The target is a polyketide cyclase/dehydrase from Actinomycetes.

Target sequence: MMLTVDRAVDAPPAAVWGLLVDLDAWPKWGPTIRGARLDEPHTELALGATGVVQTSLLVPVPFVVTDFEPGRRWAWEVAGIPATRHWVDPIGDGARVGMAAPWWAAPYLTVCATALRRIDAMLTGAR

Starting binder sequence: DLEATLSAIRKLKAGDDNFTPKEAESFIKFTADVVTKILSGDLDFYDDIKNPKLKEAAAVVAAFQ

The predicted pose of the binder on its target:
């Protein structure tokens, strides 16, 4: 069972998706993330892509992308454990961005909610 | 509870989330503590974790984003 949060964002769905899959953007909207990289040969997120994420604790943790639909959603496992899911849906000219965490990691929804607010601010707050 | 948290981690790595009530309570509390400390900027707790499996679990939880 996954617990979800979502947020309407007045920006094109493609712009939201760009932030979700750009590893250089992850530290900007991910409150716990300092950086991430993909293992060769991947240069972009894709199903089965592996890599390393580094958090504020400065310890690299391996990941694998376990679900990926371009422009719509992706999910991963972190150190072999199912982690968050991420998606974007079009709503009119704007978007609804969402994230989900497993029920046994319910407190992580606060991190997810913060991430959604940051994504919104990154795309709309400069106006 | 250390043993309950470690048991929960072991189950999750085996693809099993059939937790006892104690395992669920302990792991959720552990996750909440890690999240709260990271978001508040209190990162010193990580160096104070002595149990290597618990230390790994804290790092994993931090990376769930």
């Amino acid at each position: 069972m996954m617990l979800t949060v979502d947020r309407a964002v007045d920006a094109p769905p493609a712009a939201v998706w760009g932030l979700l899959v750009d590893l250089d953007a992850w530290p900007k909207w991910g409150p716990t993330i300092r950086g991430a990289r993909l293992d060769e040969p991947h240069t972009e997120l894709a199903l089965g892509a592996t890599g390393v994420v580094q958090t504020s604790l400065l310890v690299p943790v391996p990941f694998v992308v376990t679900d990926f639909e371009p422009g719509r959603r992706w999910a991963w496992e972190v150190a072999g454990i199912p982690a968050t899911r991420h998606w974007v849906d079009p709503i009119g000219d704007g978007a609804r961005v969402g994230m989900a965490a497993p029920w046994w990691a319910a407190p992580y929804l606060t991190v997810c909610a913060t991430a959604l607010r940051r994504i919104d601010a990154m795309l709309t707050g400069a106006r | 509870d250390l043993e309950a948290t470690l048991s929960a981690i072991r189950k999750l790595k085996a693809g099993d989330d059939n937790f006892t009530p104690k395992e669920a309570e302990s792991f959720i509390k552990f996750t909440a503590d890690v999240v709260t400390k990271i978001l508040s900027g209190d990162l010193d707790f990580y160096d104070d974790i002595k149990n290597p499996k618990l230390k790994e679990a804290a790092a994993v939880v931090a990376a769930f984003q």

All structures and binding outcomes here are computed predictions, and experiments might show something different.

## Variant 1: position 64

The binder changes from F to M at position 64. Of the two, the starting design and this variant, the better predicted binder is the variant. On helix 4, methionine keeps the ring's contacts with target A83, W104, A105 and Y108 and trades I81 for P102, though backbone hydrogen bonds to target W76 and T84 drop out of this model. A flexible hydrophobic chain may fit this pocket more easily than a rigid ring. The variant becomes the baseline.

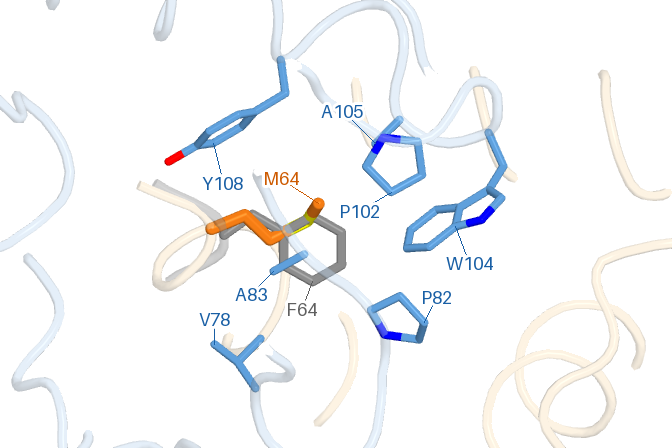
F to M at position 64 near target A83, P102, W104 and Y108, with the old side chain gray, the new one orange and target residues blue. Each close-up shows one of several predicted models, with close polar atoms joined by dashes; the text counts only contacts that most of the models share.

## Variant 2: position 43

With L to Y at position 43, the binder's predicted hold on the target is essentially unchanged. Leucine on helix 3 only grazes target S56 and L57, whereas tyrosine rests against both. Fuller contact with this loop apparently adds little, and L43 stays.

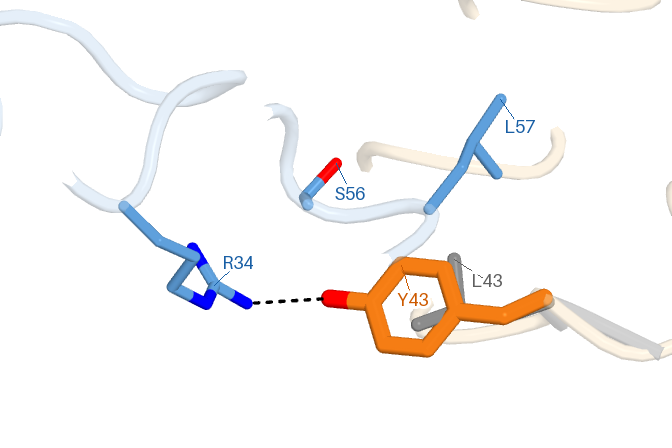
L to Y at position 43, beside target R34, S56 and L57.

## Variant 3: positions 31 and 61

Together, T to V at position 31 and V to I at position 61 improve modelled target engagement. Binder residue 31 still lies against target A105 and P107, and residue 61 against target Y108. Replacing a hydroxyl with a methyl may suit the first, nonpolar patch, and isoleucine may cover the tyrosine ring better, but the effects cannot be separated. Both substitutions enter the baseline.

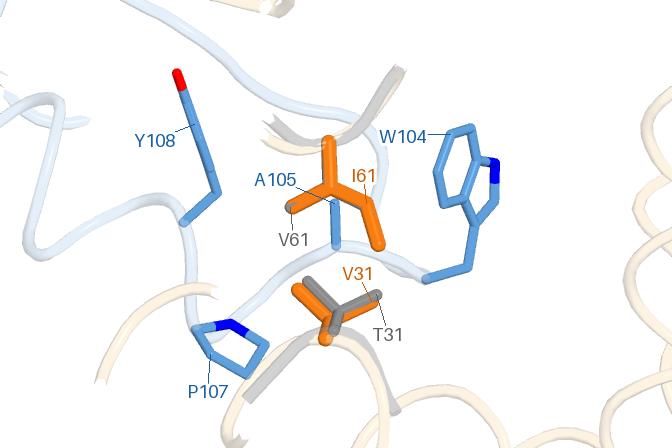
T to V at position 31 and V to I at position 61, with target A105, P107 and Y108.

## Variant 4: positions 19 and 62

This variant combines F to Y at position 19 with A to I at position 62. Between it and the baseline, the prediction favors the baseline. Binder Y19 keeps target W103 but loses W104. Binder I62 adds packing against target T32, while binder D17 loses its hydrogen bond and packing with target W103. A disturbed fit around the tryptophans could explain the decline, though neither substitution is isolated. Both are dropped.

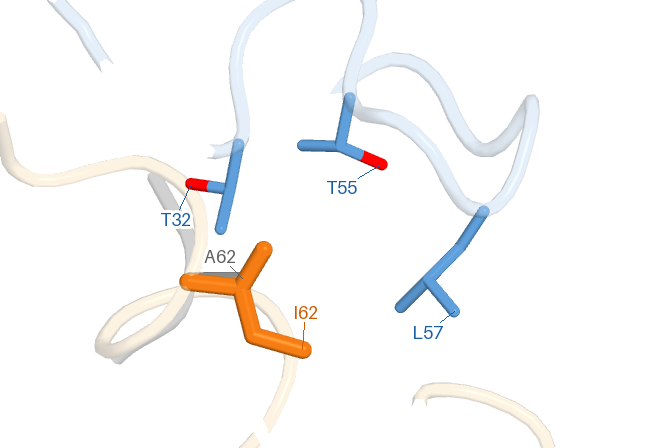
A to I at position 62, among target T32, T55 and L57.

## Variant 5: position 65

After Q to N at position 65, the computed hold on the target is about the same. The shorter terminal residue gives up target W29 and G30, keeps I33 and settles against Y108. Its backbone hydrogen bonds to target T84, H86 and Y108 persist, which may explain the tolerance. The baseline keeps Q65.

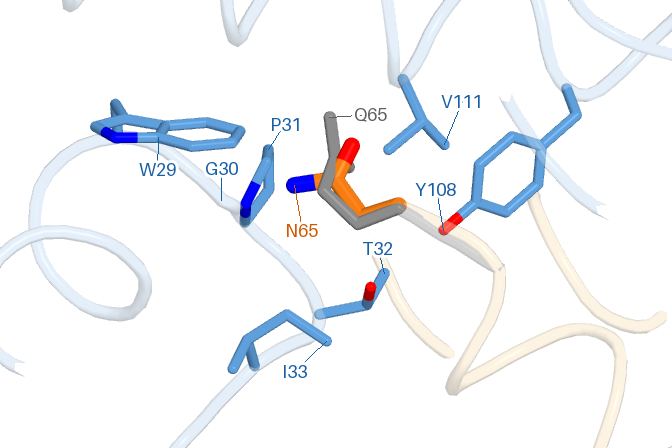
Q to N at position 65, with target W29, G30, I33 and Y108.

## Variant 6: positions 24 and 64

The predicted effect of A to Q at position 24 with M to S at position 64 is a large reduction in engagement. Binder residue 24 touches target W103 either way. Binder S64 retains target Y108 and a backbone hydrogen bond to T84, but loses A83, P102, W104 and A105. Small, polar serine probably leaves the hydrophobic pocket underfilled, although the glutamine may also contribute. Neither is kept.

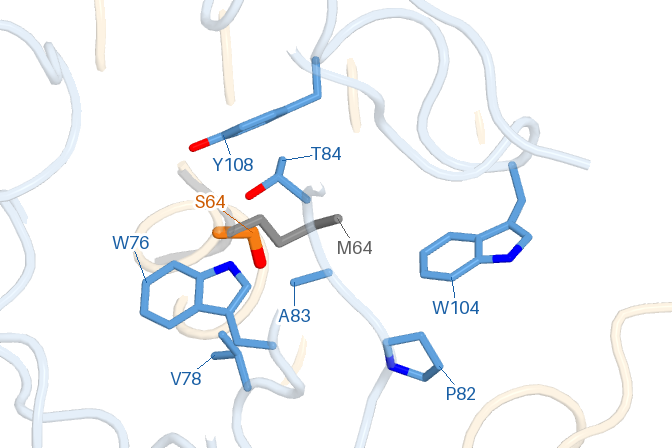
M to S at position 64, near target A83, T84, W104 and Y108.

## Variant 7: position 62

The substitution is A to L at position 62, and neither variant nor baseline is the clearly better predicted binder. Leucine adds packing against target T32 while keeping T55 and L57. Elsewhere, gains come with losses, including the contact of binder M64 with target W104. The site seems to accept leucine without rewarding it, so A62 stays.

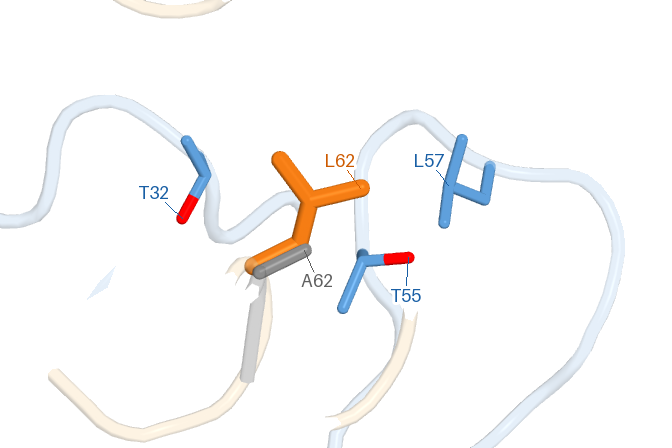
A to L at position 62, beside target T32, T55 and L57.

## Variant 8: position 4

With A to G at position 4, the binder is expected to hold the target about as well as before. Neither residue makes lasting contact with the target, and glycine's tendency to loosen helices carries no evident cost here. The baseline stands.

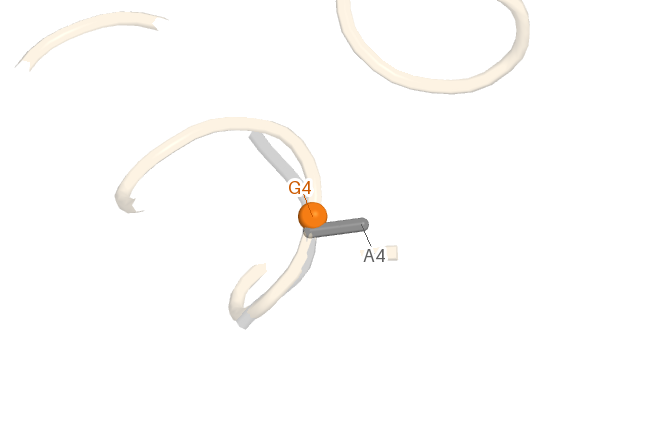
A to G at position 4, with no target residue near enough to draw.

## Variant 9: position 12

Changing L to I at position 12 leaves computed engagement comparable to the baseline. Both isomers touch target W104, and isoleucine also reaches target I81, as does neighboring binder K13. Similar size and hydrophobicity may make them interchangeable here. L12 remains.

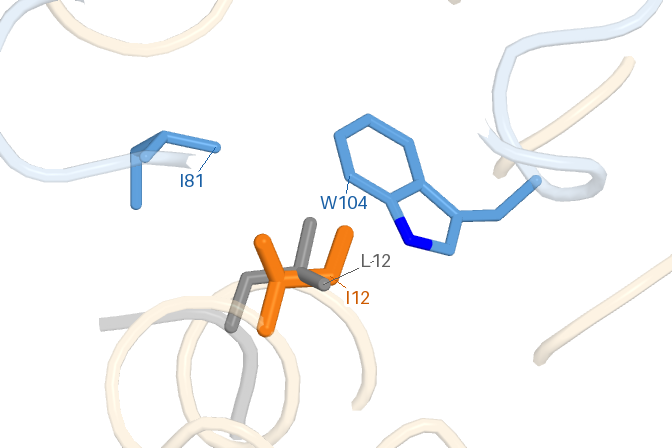
L to I at position 12, with target I81 and W104.

## Variant 10: position 60

This variant carries V to F at position 60. Predicted binding favors neither it nor the baseline. Valine touches target I81, and the ring extends to V78 and W104 as well. Meanwhile binder M64 loses target W104, so the added bulk may largely redistribute packing. V60 is retained.

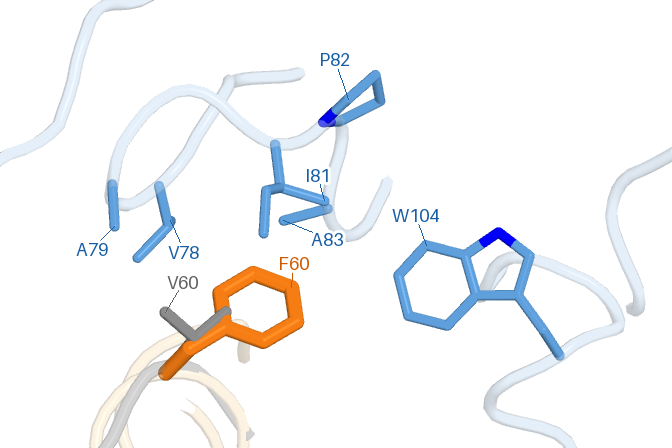
V to F at position 60, near target V78, I81 and W104.

## Variant 11: position 17

With D to G at position 17, the binder's predicted hold is weaker. Aspartate in this binder loop lies against target W103 and hydrogen-bonds to it, while glycine hardly reaches it. Losing that bond, perhaps along with greater loop flexibility, is a plausible cause. D17 stays.

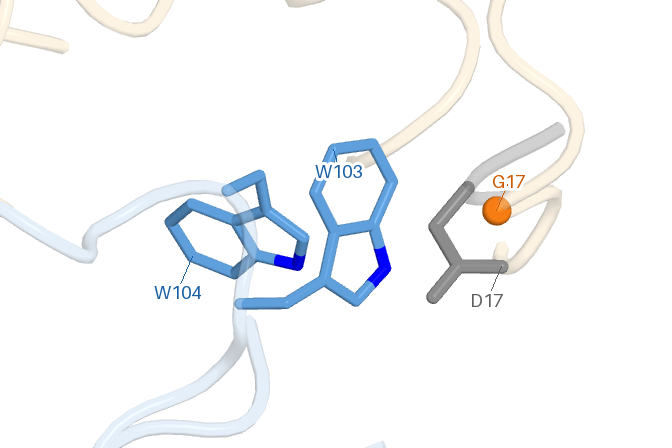
D to G at position 17, beside target W103 and W104.

## Variant 12: position 17

Substituting D to L at position 17 reduces modelled engagement relative to the baseline. Leucine only brushes target W103 and W104, and the hydrogen bond disappears. Binder F19 also loses target W104, and binder A24 loses target W103. Taken with the glycine result, this suggests that hydrophobic bulk cannot replace aspartate's polar interaction. The substitution is dropped.

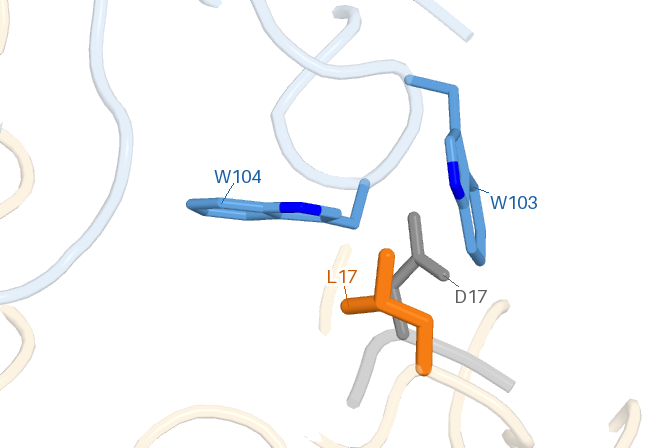
D to L at position 17, with target W103 and W104.

## Variant 13: position 38

The substitution is I to V at position 38. Of variant and baseline, neither leads in predicted binding. Valine on helix 2 preserves the contacts with target T32 and L57, so isoleucine's extra carbon appears dispensable. The baseline keeps I38.

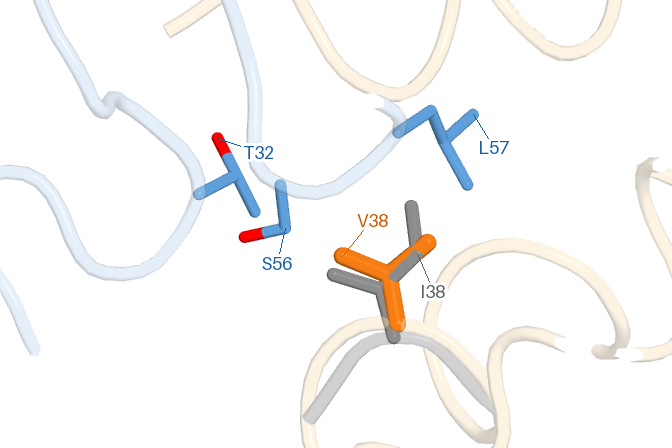
I to V at position 38, near target T32, S56 and L57.

## Variant 14: position 9

With I to F at position 9, the computed hold on the target is stronger. Isoleucine has no persistent target contact, whereas phenylalanine reaches from helix 1 to target I81. Binder A63 also picks up target V78. The longer aromatic side chain probably covers hydrophobic surface that isoleucine cannot reach. This variant becomes the baseline.

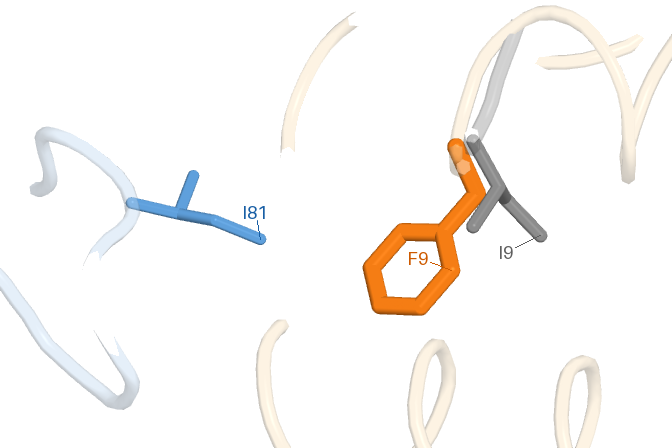
I to F at position 9, beside target I81.

## Variant 15: positions 27 and 32

Pairing F to Y at position 27 with A to G at position 32 gives predicted engagement comparable to the baseline. Either ring lies against target W104. Glycine gives up most of alanine's contact with target P107, while binder Q65 gains a hydrogen bond to the backbone of target T32. These effects may be small or may cancel, and neither substitution is kept.

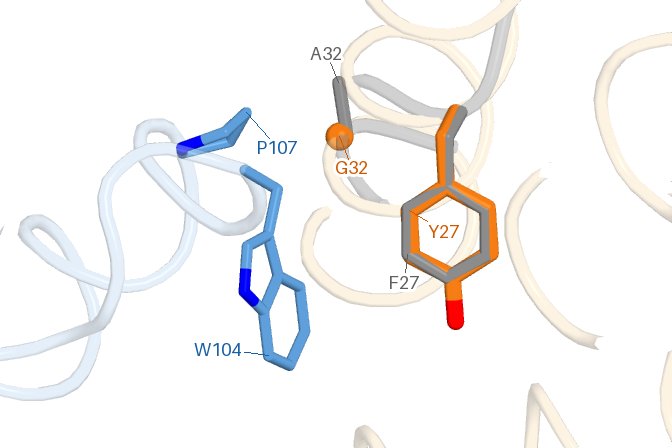
F to Y at position 27 and A to G at position 32, with target W104 and P107.

## Variant 16: positions 45 and 60

This variant combines F to E at position 45 with V to T at position 60. Neither it nor the baseline is expected to bind appreciably better. Glutamate loses the ring's contact with target L57, while threonine keeps target I81 and adds V78 and A79. Binder K13 gains a hydrogen bond to the backbone of target A79. Gains there may offset thinner packing around target T55, L57 and V59. The baseline stands.

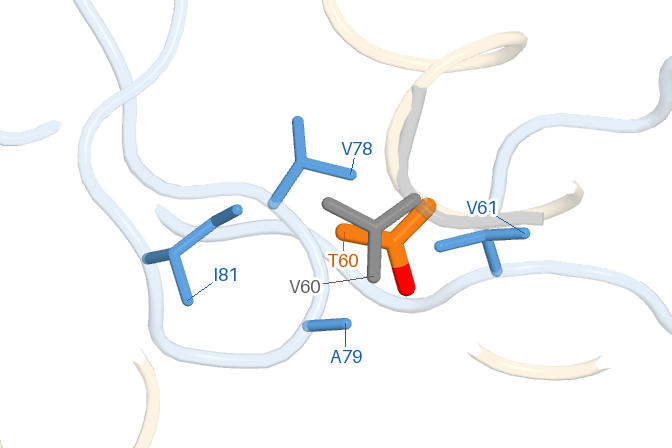
V to T at position 60, near target V61, V78, A79 and I81.

## Final design and target preferences

The best design overall is variant 14, which carries I to F at position 9, T to V at position 31, V to I at position 61 and F to M at position 64. It is predicted to bind far better than the start, with a confidently modelled interface.

Final binder sequence: DLEATLSAFRKLKAGDDNFTPKEAESFIKFVADVVTKILSGDLDFYDDIKNPKLKEAAAVIAAMQ

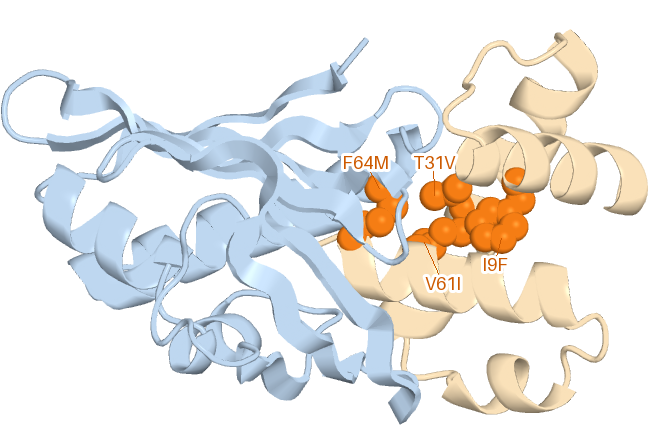
The final complex, with the target pale blue, the binder pale orange and side chains that differ from the start as orange spheres.

The predictions favor a binder anchored by its C-terminal end. Flexible, hydrophobic M64 sits among target A83, P102, W104, A105 and Y108, while the backbone of binder residues 62, 64 and 65 supplies hydrogen bonds. Target W103 and W104 are best served by hydrogen-bonding aspartate at binder position 17, alongside rings at 19 and 27. The models also favor phenylalanine at binder position 9 against target I81 and, as a pair, nonpolar binder V31 and I61 against target A105, P107 and Y108.

Extra bulk at binder positions 43, 60 or 62 brings no predicted benefit, even where it adds contacts. The changes the predictions argue against are glycine or leucine at 17, tyrosine at 19 combined with isoleucine at 62, and above all serine at 64 combined with glutamine at 24.